Biochemist: The target is the UPF0102 protein SAMN06295998_103262 from Rhodobacterales: MTGEVSYLAGEAAEKSVARDYERRGYRVARARWRGAGGEIDLILERDGMVVFVEVKKSRSFTRAAMRISAAQQQRIFDAAETYLGSCPNGAMTDCRVDVALVDAFGRIEVIENAFGR

The starting binder is a nanobody: QLQLVESGGGLVQPGGSLRLSCEASGFTFSKLFFGWYRQAPGKQRELVAFIFRRGAPNYADSVKGRFTISRDNAKNTVYLQMNSLRPEDTAIYYCATWVPLNGDPDDVEEYWGKGTPVTVSS

The predicted pose of the binder on its target:
């Protein structure tokens, strides 16, 4: 698979996840947003809460597939904090960080508050 | 070297309140993110609450509305105010943070306190 084809397949997975959240009442605020420390795949909002989502393609929904490395966690936290600085409630904005797994059949599993041990 | 020391745990009745403290030393406190985690006997450790450098909070669904995380940079301390406690909140509570080594965002070391026990029972 070429890099361009892989990139487009990843974008399709992110759009599928975005639609899944929208069906649950979230609004897409940003996609592929670059902040300090890195890029966040999706930023969703609902009722003043901000949800940062890491989208992962995986052949299975195992616990190992759900894990985010400490380094990636740090990068996502840095980018998220930059985004939160622009929100109306600033640093006091209620937020959540989720992981969304997407398999080859388009099935989605969302793990809310996934950054932990 | 960075050290985290939790305190404030104890025995409390259902519906009661406790405030946990996590004092950090050995690093610039204002540059740190912090998480409170808990582990009940025989269970996996789980995130309770997380706080960004500038104070934005994040909560597990099971504690949202009952627990409040905060930080006081002047005292190098992170707090967890736990209200409306339930027996299911019984656990050892740990404070954690993460530090990039040598400024390398790809090489991150995690630090954990030794924990402070909380028991909620009548």
């Amino acid at each position: 698979m070429t890099g361009e084809v892989s990139y487009l397949a990843g974008e399709a997975a992110e759009k599928s996840v975005a639609r899944d959240y929208e069906r649950r009442g979230y609004r897409v605020a940003r996609a592929r947003w670059r902040g300090a420390g890195g890029e966040i795949d999706l930023i969703l909002e609902r009722d003043g809460m901000v949800v940062f989502v890491e989208v992962k393609k995986s052949r299975s929904f195992t616990r190992a597939a759900m894990r985010i490395s400490a380094a990636q966690q740090q990068r996502i936290f840095d980018a998220a904090e930059t985004y939160l600085g622009s929100c109306p409630n600033g640093a006091m904005t209620d937020c959540r960080v989720d992981v969304a797994l997407v398999d080859a059949f388009g099935r989605i599993e969302v793990i809310e508050n996934a950054f932990g041990r | 070297q960075l050290q985290l020391v939790e305190s404030g745990g104890g025995l409390v009745q259902p519906g009661g309140s406790l405030r946990l403290s996590c004092e950090a030393s050995g690093f610039t406190f204002s540059k740190l993110f912090f998480g409170w985690y808990r582990q009940a006997p025989g269970k996996q450790r789980e995130l309770v609450a997380f706080i960004f450098r500038r104070g934005a909070p994040n909560y597990a669904d099971s504690v949202k509305g009952r627990f409040t995380i905060s930080r006081d940079n002047a005292k190098n301390t992170v707090y967890l105010q736990m209200n409306s406690l339930r027996p299911e909140d019984t656990a050892i509570y740990y404070c954690a943070t993460w530090v990039p080594l040598n400024g390398d965002p790809d090489d991150v070391e995690e630090y954990w306190g030794k924990g402070t026990p909380v028991t909620v029972s009548s």

Where do they meet?

Structural biologist: Mainly along a target helix, where F77 lies among Q74, R75, D78 and E81, and on nearby loop and strand residues such as A91 and C95. Numbering is sequential along each chain, not by an antibody scheme. All the structures and binding effects are computed, and would need confirming by experiment.

Biochemist: In the binder, R54 of CDR2 rests against target E81 and makes a backbone hydrogen bond to it, while D106 of CDR3 forms a salt bridge with target R75. Is R54F+D106E worth pursuing?

Structural biologist: No, it is predicted to bind worse. The variant has no reliable pose. Losing a positive charge near E81 or lengthening the acid facing R75 could each be responsible.

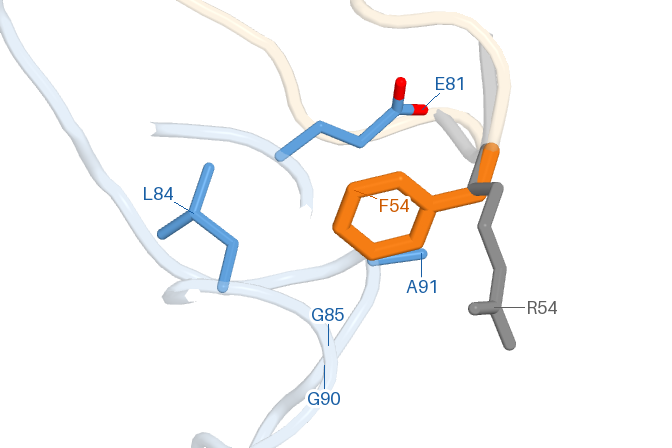
R54F near target E81, L84 and A91, with the old side chain gray, the new one orange and target residues blue. These views use one predicted model apiece and draw its polar contacts as dashes; the text follows the consensus of the predictions, so the two can differ.

Biochemist: Binder F52 nestles among target F77, A80, E81, L84 and C95, and R54 again borders E81. Does F52W+R54G hurt or help?

Structural biologist: It hurts predicted binding badly. No dependable pose emerges. Tryptophan may overfill the hollow and glycine may loosen the loop, but their effects cannot be separated.

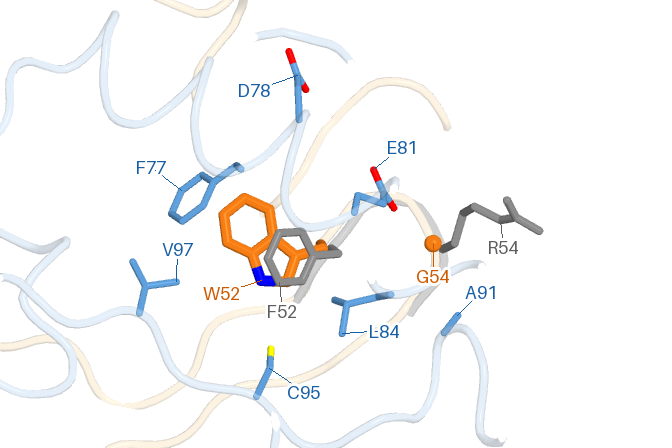
F52W+R54G overlaid on the earlier pose, near target F77, E81 and L84.

Biochemist: Binder F50 lies against target F77. Is the effect of F50V on affinity positive, negative or null?

Structural biologist: Strongly negative, in the prediction. Valine's placement is uncertain, but it is probably too short to replace the contact between the two rings.

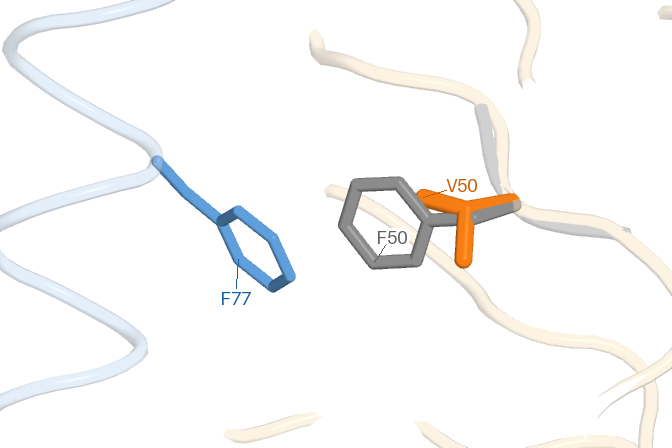
F50V overlaid on the earlier pose, beside target F77.

Biochemist: F33, in CDR1, covers target Q74, F77 and D78. Rate F33E: helps, hurts or neutral?

Structural biologist: It hurts, with a large computed loss. The new contacts are unresolved, though I suspect an acid both uncovers F77 and repels D78.

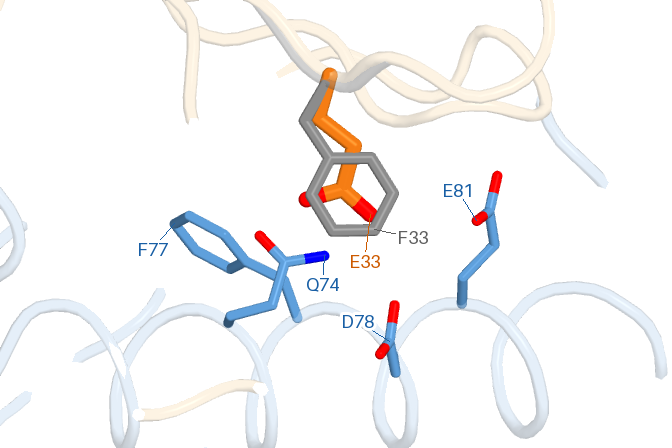
F33E overlaid on the earlier pose, near target Q74, F77 and D78.

Biochemist: Back to binder F52, in its hollow between target F77 and L84. Is F52V worth pursuing?

Structural biologist: No, it is expected to bind far worse. Without a trustworthy pose, I can only infer that a small branched side chain leaves much of that hollow empty.

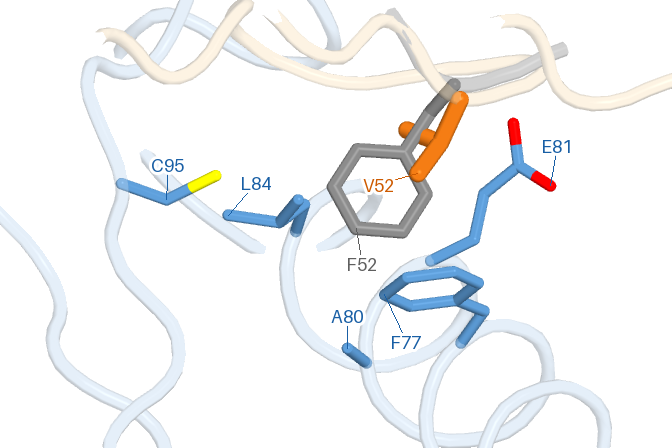
F52V overlaid on the earlier pose, among target F77, A80, L84 and C95.

Biochemist: Binder F50 contacts target F77, while A56 touches target A91 and shares a backbone hydrogen bond with it. Say whether F50I+A56L hurts or helps.

Structural biologist: It greatly hurts modelled binding. The geometry is unclear. Isoleucine may be a poor substitute for the ring, as valine seems to be, but leucine's share is unknown.

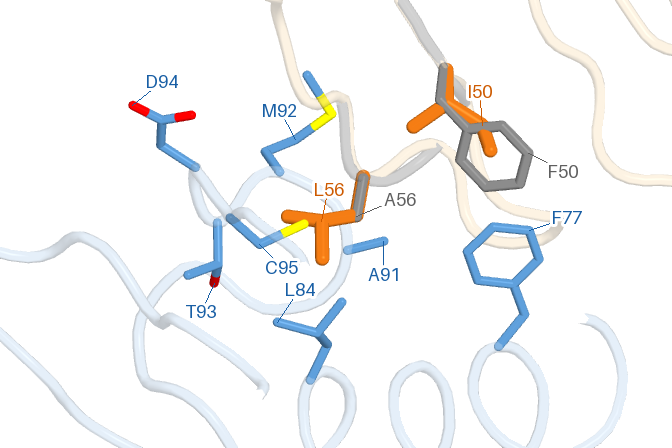
F50I+A56L overlaid on the earlier pose, near target F77, L84 and A91.

Biochemist: What is the effect of R54L alone, replacing the arginine that rests on target E81?

Structural biologist: Sharply negative for predicted affinity. There is no firm pose. Leucine could in principle keep a backbone hydrogen bond, so the likelier loss is arginine's long, positive side chain beside an acid.

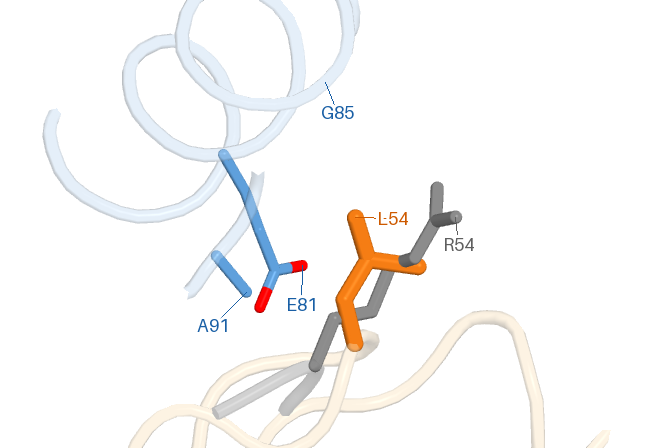
R54L near target E81, G85 and A91.

Biochemist: Pair that mutation beside target E81 with one at binder D107, which has no consistent target contact. How does R54L+D107N rate?

Structural biologist: It hurts predicted binding relative to the start, still the current lead, though less than R54L alone. Removing a negative charge might partly offset losing a positive one, but no reliable contacts explain the difference.

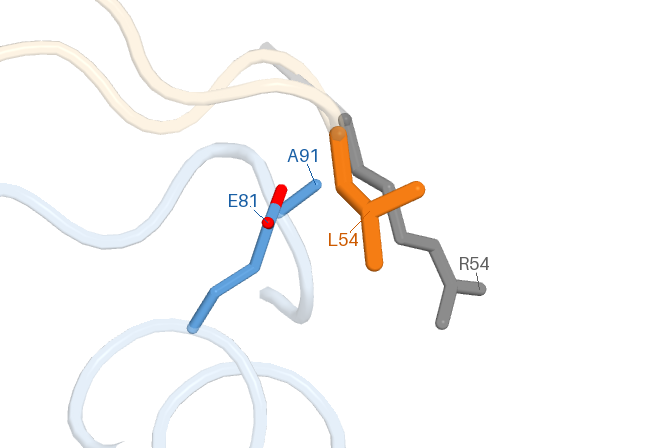
R54L overlaid on the earlier pose, near target E81 and A91.

Biochemist: Binder A56 touches only target A91, with that hydrogen bond between their backbones. Is A56F worth pursuing?

Structural biologist: Yes, it is predicted to bind better, and becomes the current lead. The hydrogen bond goes, but the ring spreads over target E81, L84, G85, G90 and A91. Covering the junction of helix and loop probably outweighs the lost bond.

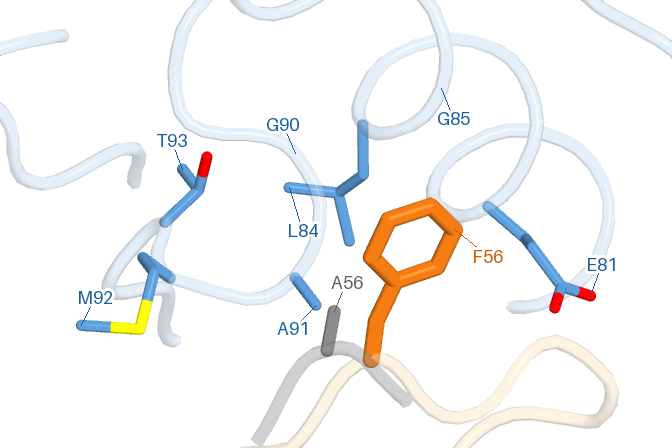
A56F among target E81, L84, G85, G90 and A91.

Biochemist: In this lead, F50 meets target F77, and Y59 just grazes target N113. Does F50Y+Y59N hurt or help?

Structural biologist: It hurts computed binding. Y50 keeps F77 and adds target F115, while N59 still grazes N113. However, binder F33 loses target D78, and binder W98 loses target Q73. The added hydroxyl may shift the fit, although Y59N could also contribute.

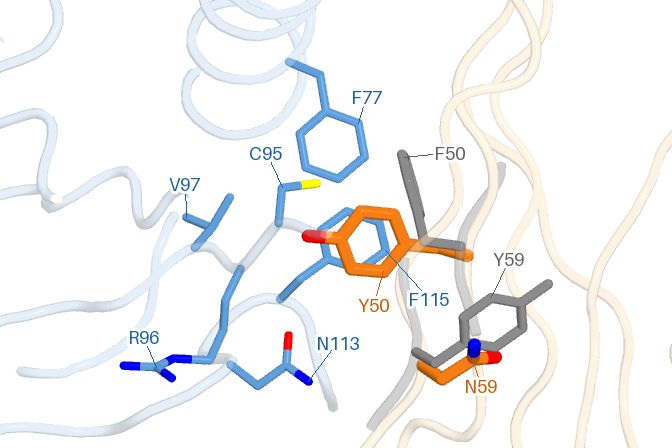
F50Y+Y59N near target F77, N113 and F115.

Biochemist: Binder F56 covers the patch around target L84, and P57 brushes target A91, T93 and C95. Is F56A+P57T positive, negative or null?

Structural biologist: Negative, with a steep predicted drop. The pose is uncertain, but reversing the favorable A56F mutation probably accounts for some of it. Threonine's role is not isolated.

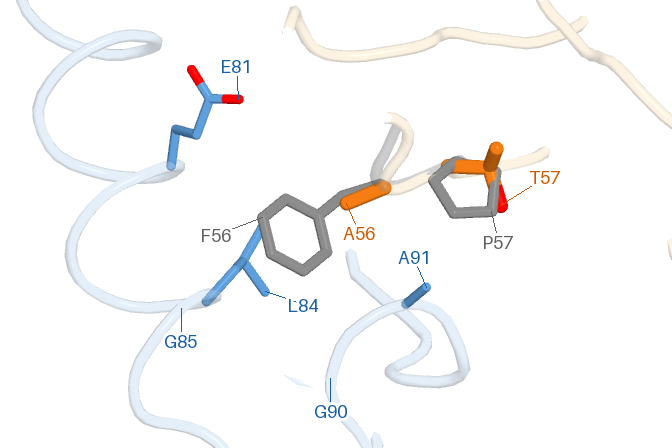
F56A+P57T overlaid on the earlier pose, near target L84, G85 and A91.

Biochemist: E110, in CDR3, makes only glancing contact with target A70. Rate E110I.

Structural biologist: It helps predicted binding greatly, and joins A56F in the current lead. I110 settles against A70. Binder W98 gains contact with target A70 and F77 and trades its packing on Q73 for a hydrogen bond, though binder F33 loses target D78. A nonpolar side chain likely suits alanine's methyl group better than an acid does, and may help seat W98.

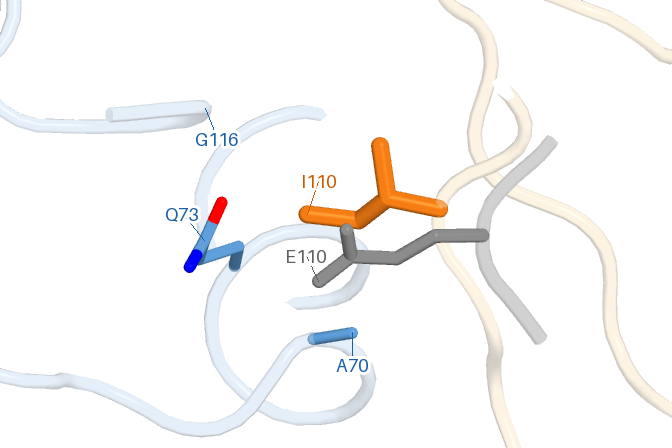
E110I near target A70, Q73 and G116.

Biochemist: Binder P57 now rests on target A91, and N58 on target C95. Is P57T+N58S worth pursuing?

Structural biologist: Yes, it is expected to bind better, and both mutations enter the current lead. T57 only skims target T93 and C95, while S58 touches C95 and hydrogen-bonds to its backbone. Binder F33 regains target D78 but loses Q74, and binder Y37 picks up target F115. Serine's short reach may suit that strand, but neither mutation can take sole credit.

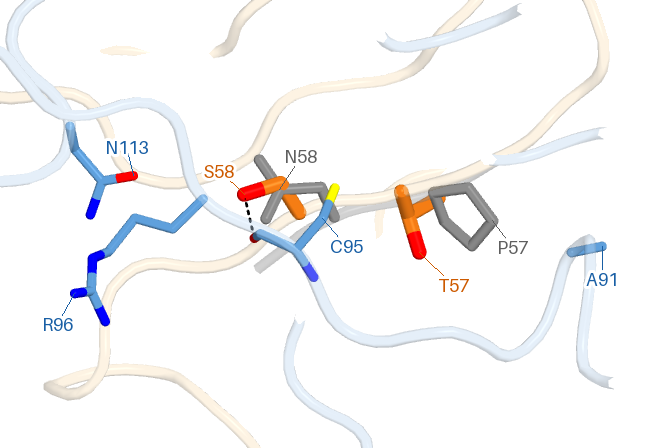
P57T+N58S near target A91, C95 and R96.

Biochemist: Binder I110 sits against target A70. Say whether I110Y hurts or helps.

Structural biologist: It hurts, by the prediction. Tyrosine keeps A70, reaches target Q73 and G116, and hydrogen-bonds to Q73. Binder W98 gains contacts with target Q73 and Q74 but leaves A70, while binder F33 and Y37 lose target D78 and F115, respectively. The larger ring seems to make its contacts at the expense of the wider fit.

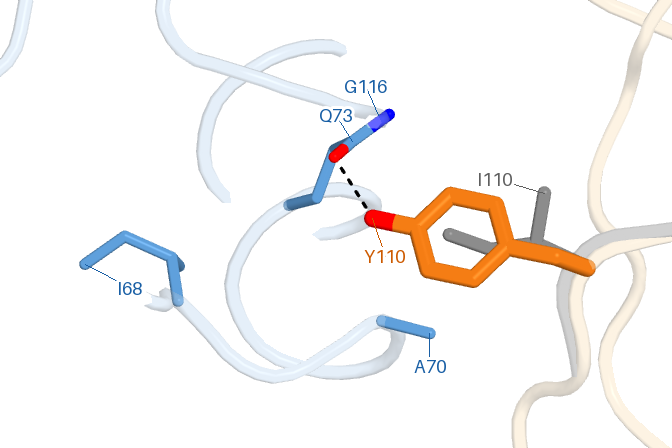
I110Y near target A70, Q73 and G116.

Biochemist: Binder R53 forms salt bridges with target D78 and E81, plus a backbone hydrogen bond to E81, and F56 covers the L84 patch. What is the effect of R53L+F56M?

Structural biologist: Very negative for computed affinity. No convincing pose results. Leucine cannot form those salt bridges, and flexible methionine may cover the patch less well than a ring. Either could matter.

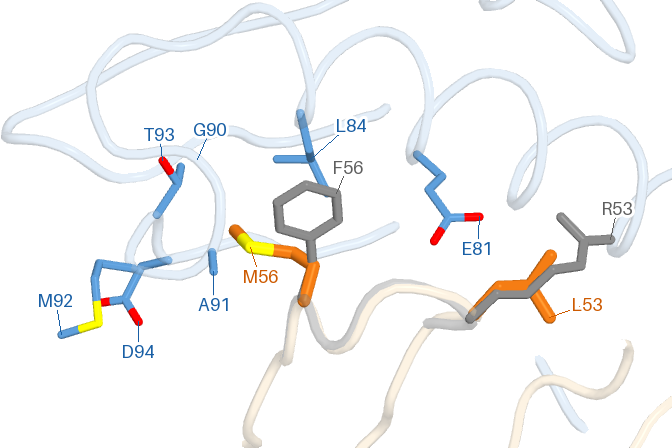
R53L+F56M overlaid on the earlier pose, near target E81, L84 and A91.

Biochemist: W98, in CDR3, spans target A70, Q74 and F77 and hydrogen-bonds to Q73. Rate W98K.

Structural biologist: It severely hurts predicted binding. Lysine's position is unresolved, but it presumably cannot replace the broad indole surface, and it would bring a charge toward nonpolar residues.

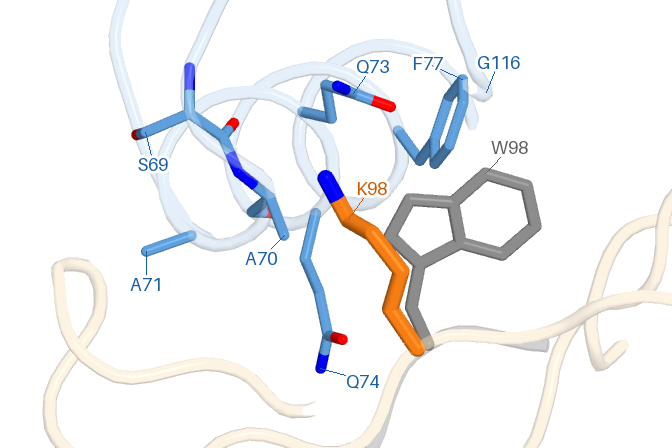
W98K overlaid on the earlier pose, near target A70, Q73, Q74 and F77.

Biochemist: Binder F50 still meets target F77, and F56 the surface around target L84 and A91. Is F50R+F56S worth pursuing?

Structural biologist: No, it is modelled to bind far worse. There is no secure pose to inspect, but swapping two rings for a charged residue and a small polar one probably strips away hydrophobic contact.

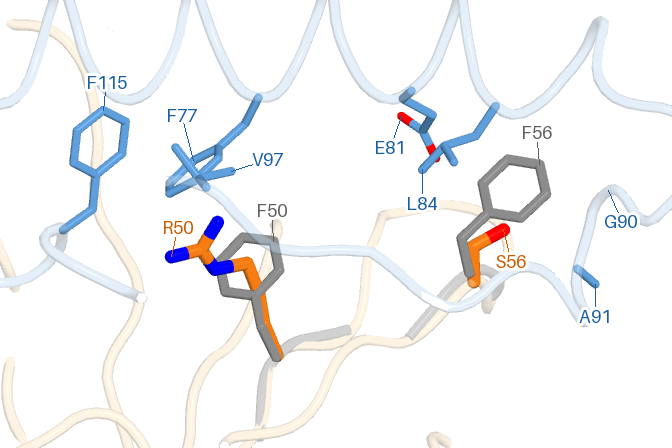
F50R+F56S overlaid on the earlier pose, near target F77, L84 and A91.

Biochemist: Which design ranks highest overall?

Structural biologist: The one carrying A56F+P57T+N58S+E110I, predicted to bind far better than the start and with a confidently modelled interface: QLQLVESGGGLVQPGGSLRLSCEASGFTFSKLFFGWYRQAPGKQRELVAFIFRRGFTSYADSVKGRFTISRDNAKNTVYLQMNSLRPEDTAIYYCATWVPLNGDPDDVEIYWGKGTPVTVSS

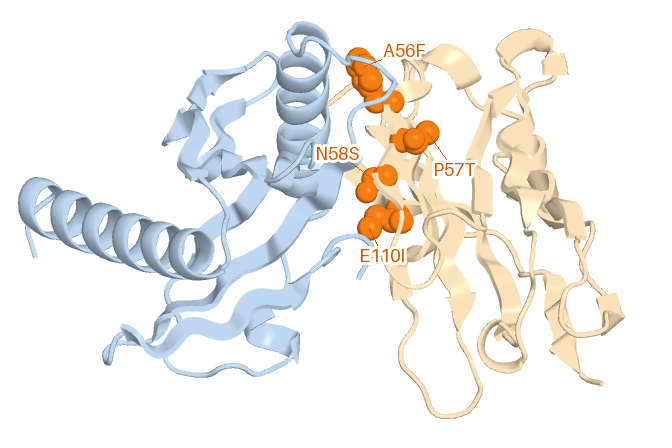
The final complex, with the target pale blue, the binder pale orange and side chains that differ from the start as orange spheres.

Biochemist: So what does this target want from a binder?

Structural biologist: The predictions favor aromatic rings around target F77, supplied by binder F33, F50, F52 and W98. Beside that core, they favor arginines at binder positions 53 and 54, facing the acidic stretch at target D78 and E81. Binder D106 also keeps its salt bridge to target R75, though its value is never isolated.

At the edges, they favor phenylalanine at binder position 56 to cover the surface around target L84, and a compact nonpolar isoleucine at 110 against target A70. Binder T57 and S58 are favored as a pair, with serine bonding to the backbone of target C95.

They argue against shrinking the core rings or replacing them with charges, and against trading the arginines for hydrophobic residues. Extra bulk needs care too: as tyrosine at 110 suggests, a side chain can gain contacts of its own while predicted binding as a whole gets worse.